Antibody Fv mutants against a SPOR domain-containing protein

Target, a SPOR domain-containing protein from the Terrabacteria group: MIETVDDTTWFVKRSADASPEAIIDRFGGGFRLRRFSLAESRRTQHGVFVSADAAETAWWRLRQKAR

Starting Fv: VH: EVQLVESGGGLVQPGGSLRLSCAASGFTISKYFMNWVRQAPGKGLEWVGEITTVTKKITTHYAESVKGRFTISRDDSKNSLYLQMNSLKTEDTAVYYCARFLVVLDLLTGTRESDSPWGQGTTVTVSS VL: DIVMTQTPLSLSVTPGQPASISCKSSQSLLKGGNGILLNWVLQKPGQSPQRLIYEVSKRDSGVPDRFSGSGSGTDFTLKISRVEAEDVGVYYCMQMLFPYTFGQGTKLEIK

Predicted complex (target, then binder):
Amino acid sequence: MIETVDDTTWFVKRSADASPEAIIDRFGGGFRLRRFSLAESRRTQHGVFVSADAAETAWWRLRQKAR
Amino acid sequence: EVQLVESGGGLVQPGGSLRLSCAASGFTISKYFMNWVRQAPGKGLEWVGEITTVTKKITTHYAESVKGRFTISRDDSKNSLYLQMNSLKTEDTAVYYCARFLVVLDLLTGTRESDSPWGQGTTVTVSS
Amino acid sequence: DIVMTQTPLSLSVTPGQPASISCKSSQSLLKGGNGILLNWVLQKPGQSPQRLIYEVSKRDSGVPDRFSGSGSGTDFTLKISRVEAEDVGVYYCMQMLFPYTFGQGTKLEIK
């Protein structure tokens, strides 16, 4: 699921009560997907997408490949 | 191929209104940030505003110089972008372009969309 | 808003000679160790603008390798190693840390 953080930032979570796994933010007319970390410098980038929904879909596909 | 074709420019008096159109082909406009950019005679480029979809909601943003007077919309069934200009001023005289500014990379699939198309422009003249 | 300042505003170059255009931003364009959203756009006489370079240094398809971009933070440069007649036009830097802003443009002419 996507949770709105602010006008330019969203969390990717398994459920409303879960910790964020990824973060989506506005980037150059698109949506940048990064792995979530409290430290900004540790947020590894996984692409720029046309929509927040596309970025979320890519995150769950990435999680499946990692297993 | 991707194409953008603007139309609807013309001569209008100050305080008047005009609606510009941008017909897109070769891509689905609802999937991207779409932009209007203008260029006054002999001057540089100025971003006017954008339209996109965020979490299934249409979202627009405007440059301060046009906020409250201009409205960006789109008709997804016609794959077309619009700029409604109200309360026009002489300083709104410009060539108006529609454009897409995104480079997209999906690291999972390797898909890349690198085109940055601009239309040919349509001329708006605001004069008494 | 981030102000983009270009120098020079006009440049007259003998064919075959190099050209260099500077662009300075009023704020750093660095964002969390990610790509820098600085583009170069060319408008040839009587034509629509077209992107030449994105993310500081990446050339668009069909752009000759005599064009190169560099820079970071607030200072960016476009270089043309050997100017040709087809390079005539106005060059704009553009930043995409919302809202988007352009430099004033640099007019390149052949001497």

The site centres on two stretches of the target, R26 to F31 and H46 to V50. In the starting complex, H:E50 forms a salt bridge with R26, aromatic residues from both antibody chains gather around that arginine, and CDR-H3 lies along the strand containing V48. H: and L: mark the binder's heavy and light chains, and residues without a prefix belong to the target. Numbering is sequential along each chain.

All structures and binding changes here are computed predictions, not experimental observations. Each mutant is built on and compared with the template, meaning the best design so far.

1. The replacement is L to K at position H:105, in CDR-H3, where the leucine's backbone hydrogen-bonds to that of V48. Predicted binding is unchanged relative to the template, which is kept. Lysine makes the same bond, so the swap is probably tolerated because this contact runs through the main chain.

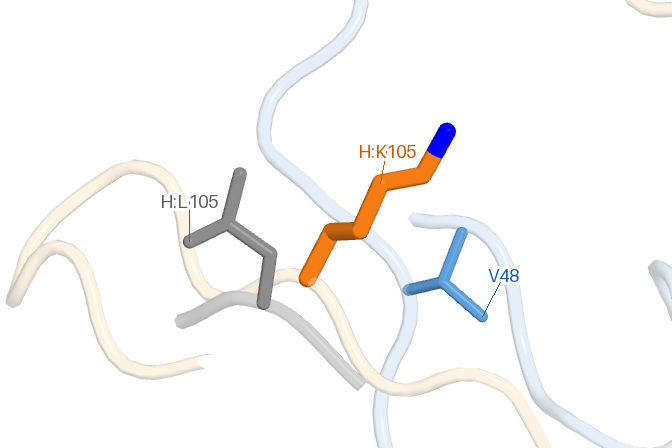
L to K at H:105 beside V48, with the old side chain gray, the new one orange and target residues blue. Dashes in these pictures mark polar contacts in a single prediction; a bond that most other predictions lack is treated as absent in the text.

2. This mutant pairs T to R at position H:55 (CDR-H2) with N to D at L:34 (CDR-L1). The threonine rests on I2, while the asparagine only grazes F27, R32 and Q45. According to the model, the pair likely has little effect on binding, and the template stays. H:R55 remains on I2, and L:D34 gains a salt bridge with R32 and a backbone hydrogen bond to Q45. These polar contacts may only repay the cost of shedding water.

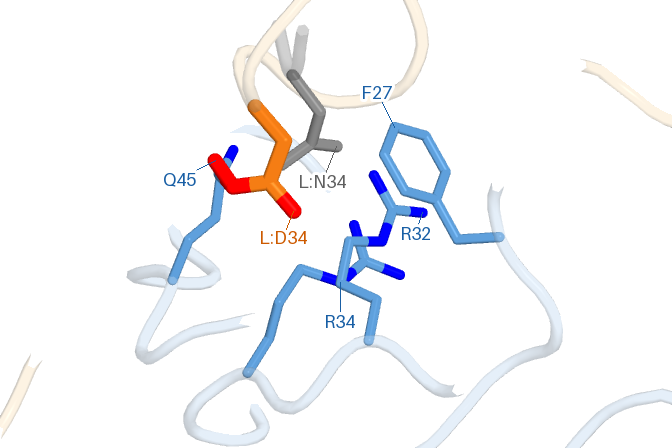
N to D at L:34, with F27, R32, R34 and Q45.

3. Y to K at position H:32 (CDR-H1) accompanies T to N at H:53 (CDR-H2). The tyrosine lies against V50, and the threonine brushes F31. The mutant is predicted to bind less strongly than the template and is dropped. Its pose is too uncertain to read. Losing the ring over V50 is a plausible cause, but the two effects cannot be separated.

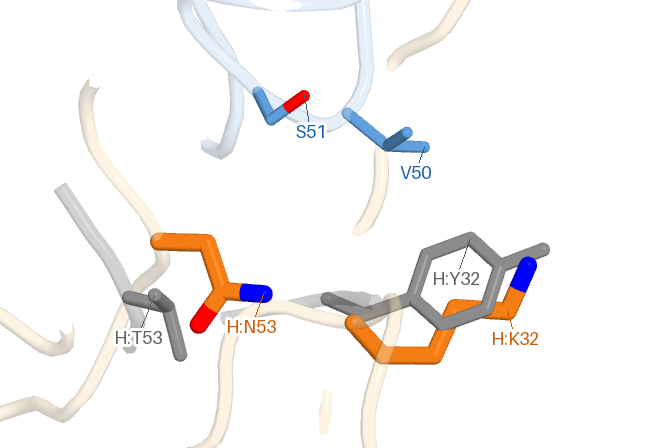
Y to K at H:32 and T to N at H:53, with V50 and S51.

4. The replacements are E to T at position H:50 (CDR-H2), T to I at H:109 (CDR-H3) and N to F at L:34. The glutamate pairs with R26, H:T109 just reaches R61, and L:N34 skims F27, R32 and Q45. This mutant is expected to bind far less strongly and is set aside. No reliable pose emerges. Removing the charge opposite R26 is the leading suspect, though the other replacements may contribute.

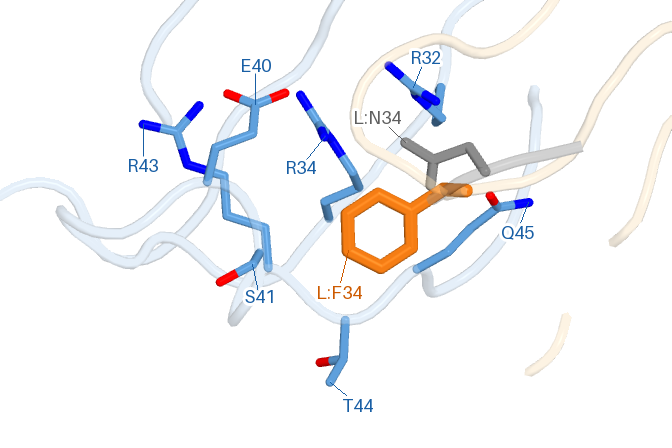
N to F at L:34, with nearby residues including R32, R34 and Q45.

5. In CDR-H3, D to E at position H:106 joins T to E at H:109. The aspartate leans on F49, and the threonine hardly meets R61. If tested, the mutant is predicted to come out about level with the template, so it is not adopted. Neither glutamate holds a steady contact, while H:V103 gains a main-chain hydrogen bond with G28. Small losses and gains may cancel.

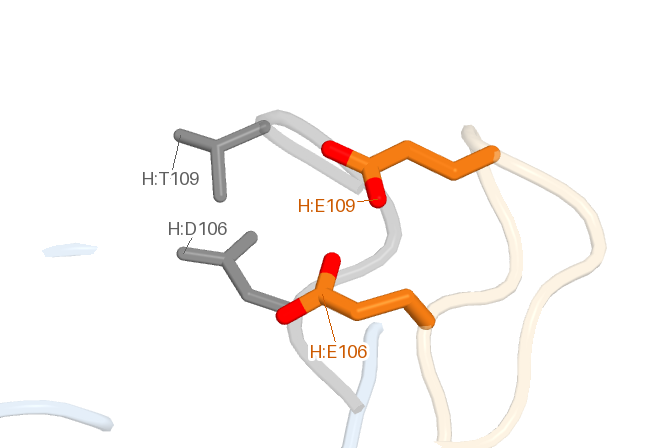
D to E at H:106 and T to E at H:109, with the old binder overlaid on the new pose and no target residue near enough to draw.

6. F to Y at position L:98 alters a CDR-L3 ring that sits against R26. On this prediction, binding would be much the same, and phenylalanine stays. Tyrosine touches R26 too, and its hydroxyl apparently finds nothing useful to do.

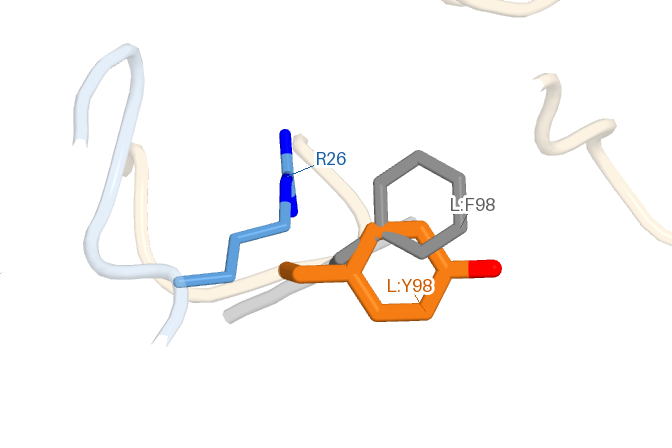
F to Y at L:98, with R26.

7. D to L at position H:106 puts a hydrophobic side chain in place of the acid next to F49. Computed binding is essentially unchanged, as is the template. Leucine makes only glancing contact with G47 and V48, which suggests that the aspartate's contact with F49 is worth little.

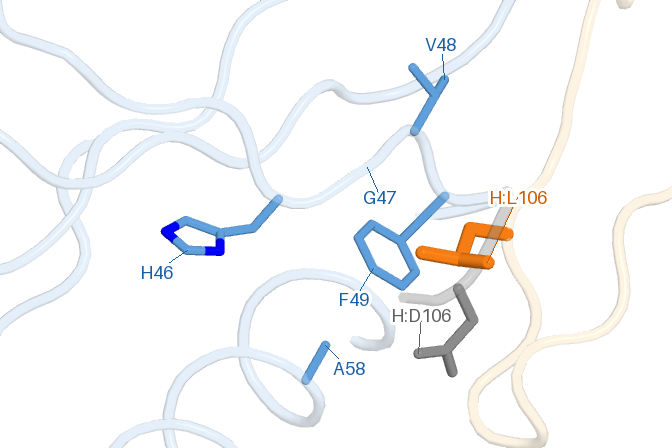
D to L at H:106, with H46 to F49 and A58.

8. L to H at position L:37 changes a CDR-L1 residue that covers F27 and G28. The model suggests no real effect on binding, so leucine is retained. Histidine keeps F27 and hydrogen-bonds to the G28 backbone, while H:T55 and H:K56 gain backbone hydrogen bonds to D53. The contacts do not explain why these additions bring no benefit.

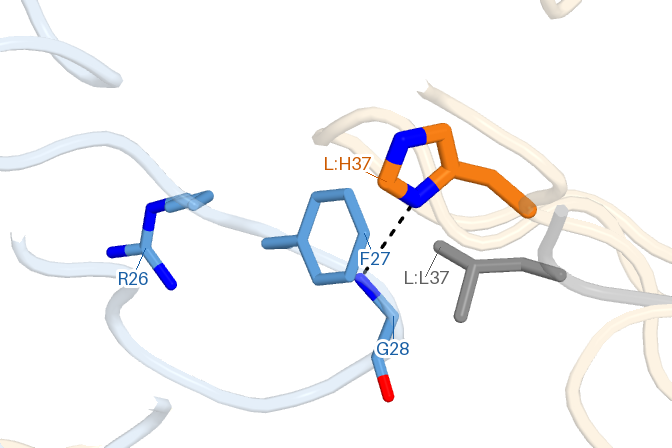
L to H at L:37, with R26, F27 and G28.

9. This mutant combines E to I at position H:50, E to Q at H:113 (CDR-H3) and N to G at L:34. H:E50 bridges to R26, H:E113 has no lasting target contact, and L:N34 lightly touches F27, R32 and Q45. In the model it binds far less strongly than the template, and it is discarded. The pose is unresolved, but isoleucine cannot balance an arginine's charge, so suspicion again falls on the missing salt bridge.

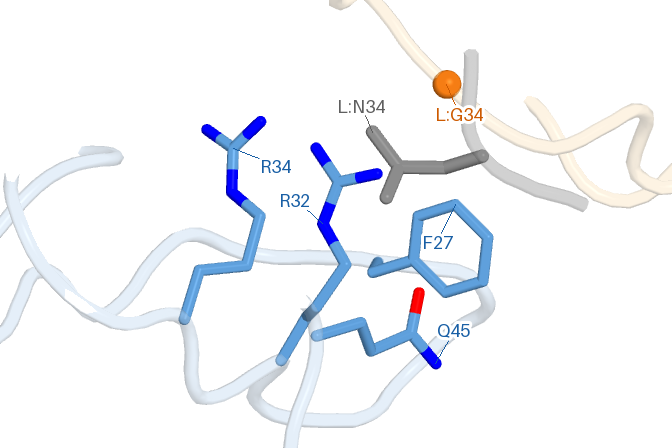
N to G at L:34, with F27, R32, R34 and Q45.

10. F to G at position H:33 (CDR-H1) comes with T to A at H:53 and F to R at H:101 (CDR-H3). H:F33 spans R26, G29, G30 and F31, H:T53 grazes F31, and H:F101 makes no consistent target contact. The mutant is expected to bind less strongly and is not kept. It has no dependable pose. Glycine may leave a hollow at the interface, or arginine may disturb the base of CDR-H3.

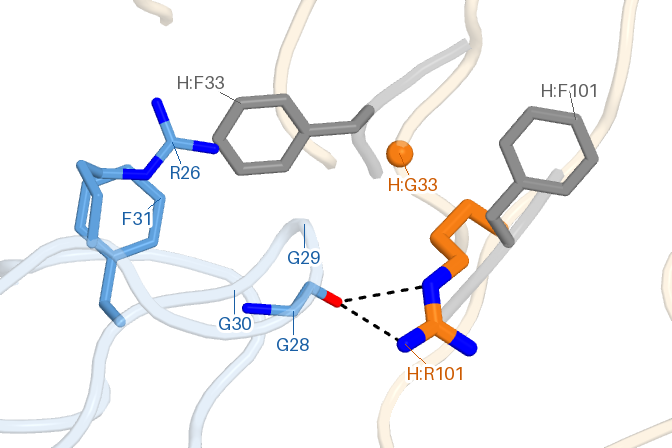
F to G at H:33 and F to R at H:101, with R26 and G28 to F31.

11. The replacements are V to Y at position H:54 (CDR-H2), E to D at H:113 and Y to W at L:100 (CDR-L3). The valine nestles against W10 and F31, the glutamate has no steady target partner, and the tyrosine hydrogen-bonds to R26 and the G29 backbone. The prediction puts this mutant behind the template, which stands. Its placement is uncertain. Larger rings may crowd the site, and tryptophan lacks the tyrosine hydroxyl.

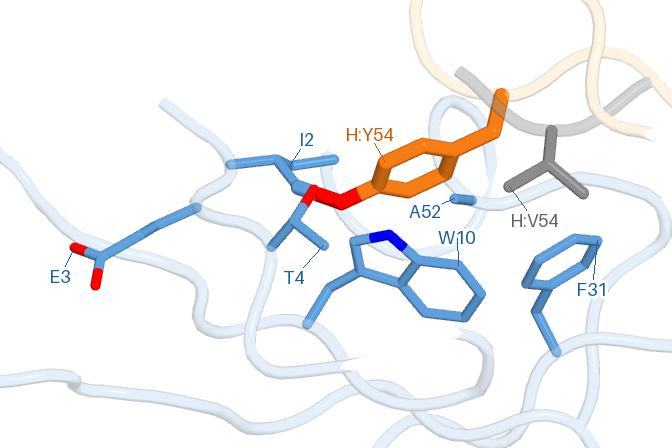
V to Y at H:54, with nearby residues including I2, W10, F31 and A52.

12. T to R at position H:55 and N to D at L:34 are combined with G to I at L:35 (CDR-L1). The threonine contacts I2, the asparagine skims F27, R32 and Q45, and the glycine scarcely reaches F27. On this prediction binding would be stronger, and the mutant becomes the template. H:R55 stays on I2, L:D34 hydrogen-bonds to Q45, L:I35 settles against F27 and Q45, and L:K31 gains a backbone hydrogen bond to R32. Since the other two replacements are neutral together in mutant 2, isoleucine appears to make the difference in this background, probably by covering the F27 ring.

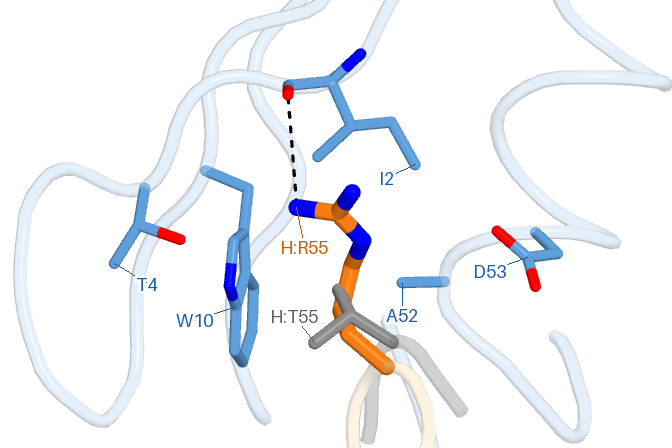
T to R at H:55, with I2, T4, W10, A52 and D53.

13. E to R at position H:50 reverses the charge of the residue that pairs with R26. Predicted binding is greatly weakened relative to the template, and glutamate stays. No trustworthy pose results, but repulsion between the arginines and added bulk are likely causes. This lone replacement supports the view that losing H:E50 also drives the results for mutants 4 and 9.

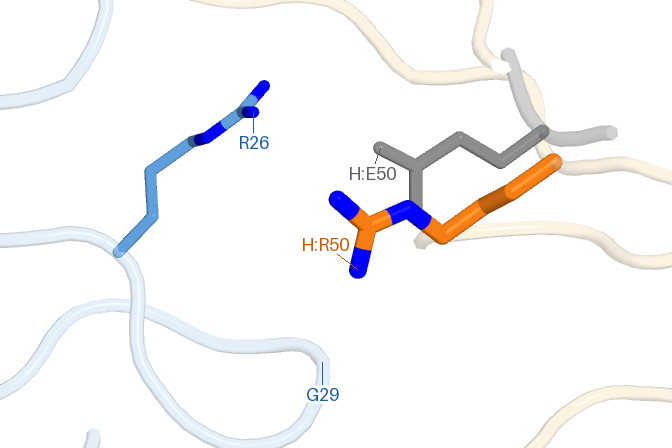
E to R at H:50, with R26 and G29.

14. F to L at position H:33 is paired with T to F at H:52 (CDR-H2). In the template, H:F33 touches R26, G29 and F31, while H:T52 has no stable target contact. According to the model, the pair likely enhances binding, and both are carried forward. H:L33 keeps only R26, and H:F52 lies against W10, R26 and F31. H:V54 reaches A52, H:T59 meets D7, and H:K57 forms a salt bridge with D7, while backbone hydrogen bonds from L:K31 to R32 and L:M96 to G28 disappear. The smaller leucine may make room for a better-placed ring, though neither replacement is tried alone.

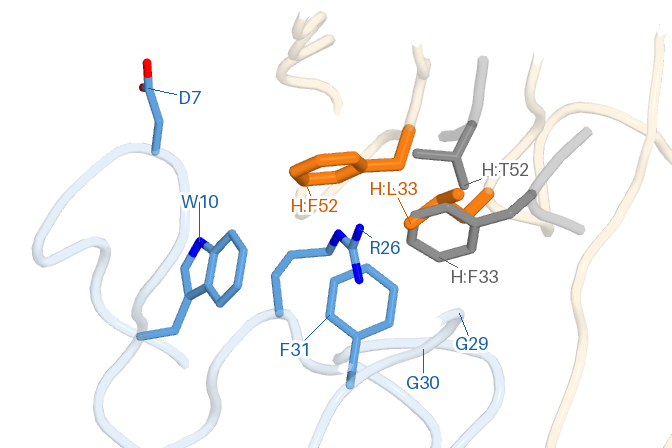
F to L at H:33 and T to F at H:52, with D7, W10, R26 and G29 to F31.

15. L to Y at position H:105 changes the residue whose backbone pairs with V48. The mutant is computed to bind more strongly than the template and takes its place. Tyrosine preserves that bond, lies over G47 and V48, and hydrogen-bonds to Q45. Elsewhere, H:L33 gains F31, H:V54 trades F31 for I2, and H:R55 adds a backbone hydrogen bond to D53, while H:K57 loses its bridge to D7 and H:L102 leaves V50. A flat ring plausibly suits the open surface over a strand glycine better than leucine or lysine does.

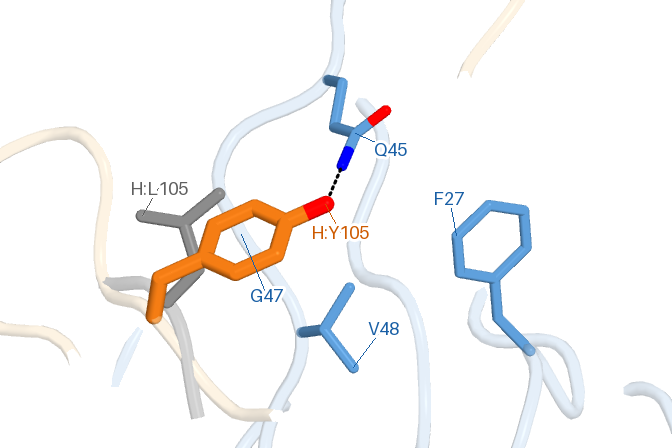
L to Y at H:105, with F27, Q45, G47 and V48.

16. This mutant has L to G at position H:33, T to A at H:53 and L to A at H:107 (CDR-H3). H:L33 contacts R26 and F31, H:T53 grazes D53, and H:L107 rests on Q45 and H46 while bonding to the H46 backbone. Weaker binding is expected, so the template is kept. Glycine hardly reaches R26, H:A53 brushes F31, and H:A107 holds H46 but loses Q45. H:V54 returns from I2 to F31, H:R55 loses its bond to D53, and H:V104 leaves V48. Thinner packing is the likely cause, with no single replacement identifiable as responsible.

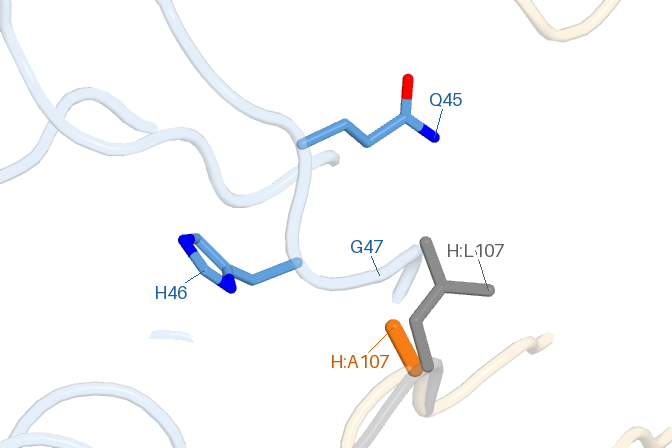
L to A at H:107, with Q45, H46 and G47.

17. L to Y at position H:33 puts a ring where leucine meets R26 and F31. If tested, this mutant is predicted to fall behind the template, so leucine remains. Tyrosine touches R26, G29, G30 and F31 and hydrogen-bonds to the G30 backbone. Among other shifts, L:L97 gains a backbone hydrogen bond to R26, but H:F52 loses R26, H:V54 loses I2 and H:R55 loses D53. The rings at H:33 and H:52 probably compete for space, which would outweigh tyrosine's own added contacts.

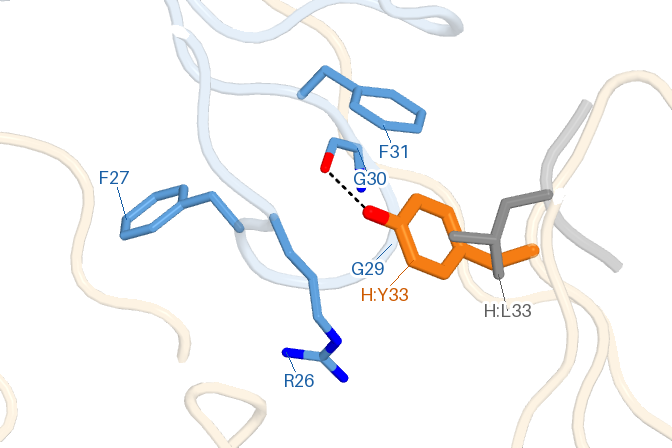
L to Y at H:33, with R26, F27 and G29 to F31.

18. In CDR-H3, V to F at position H:104 accompanies D to S at H:106. The valine fits against V48, F49 and V50, and the aspartate against F49. On this prediction binding would be weaker, and neither replacement is kept. H:F104 retains F49 and V50 but loses V48, and H:S106 still touches F49. H:L102 gains V50 and L:Y100 gains packing against G28. Because H:106 tolerates other replacements, a poor fit of the bulky ring is the likelier explanation, though it is not isolated.

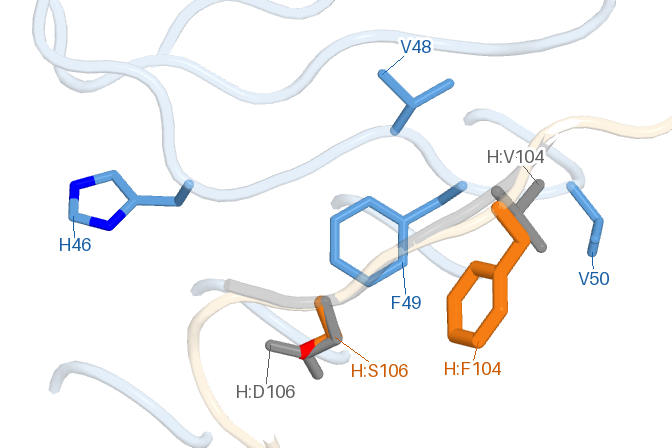
V to F at H:104 and D to S at H:106, with H46, V48, F49 and V50.

The best design is mutant 15, predicted to bind far more strongly than the starting Fv. It carries F to L at H:33, T to F at H:52, T to R at H:55, L to Y at H:105, N to D at L:34 and G to I at L:35.

Its sequence: VH: EVQLVESGGGLVQPGGSLRLSCAASGFTISKYLMNWVRQAPGKGLEWVGEIFTVRKKITTHYAESVKGRFTISRDDSKNSLYLQMNSLKTEDTAVYYCARFLVVYDLLTGTRESDSPWGQGTTVTVSS VL: DIVMTQTPLSLSVTPGQPASISCKSSQSLLKGGDIILLNWVLQKPGQSPQRLIYEVSKRDSGVPDRFSGSGSGTDFTLKISRVEAEDVGVYYCMQMLFPYTFGQGTKLEIK

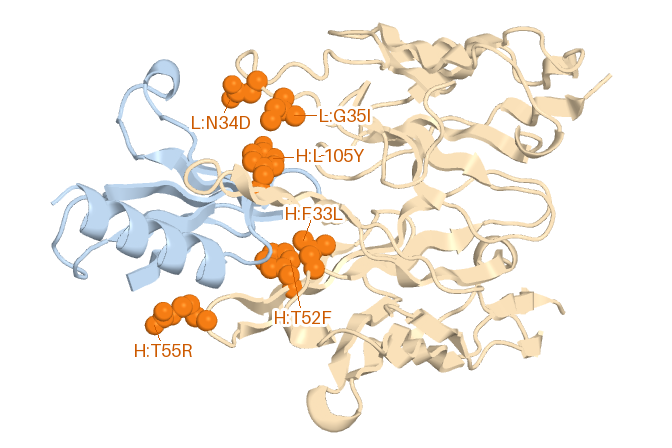
The whole final complex, with the target pale blue, the binder pale orange and side chains that differ from the start as orange spheres.

Above all, the predictions favor a glutamate at H:50 to pair with R26, which also takes a hydrogen bond from L:Y100. Around R26, W10 and F31, they favor hydrophobic residues that fit together: phenylalanine at H:52 beside a medium-sized leucine at H:33, with valine retained at H:54. Along Q45 to V50, they favor main-chain pairing through H:105 and H:107, with tyrosine at H:105. A compact valine at H:104, leucine at H:107 and tyrosine at H:32 also appear worth keeping, though that evidence comes from combined replacements. Over F27, they favor a branched hydrophobic residue at L:35.

The predictions argue against removing or reversing the charge at H:50, placing tyrosine at H:33 beside H:F52, and trimming several packing side chains at once. Large rings at H:54 and H:104 are suspect too. H:106, L:37 and L:98 accept the single replacements tried without benefit, and an extra hydrogen bond or salt bridge does not by itself imply stronger predicted binding.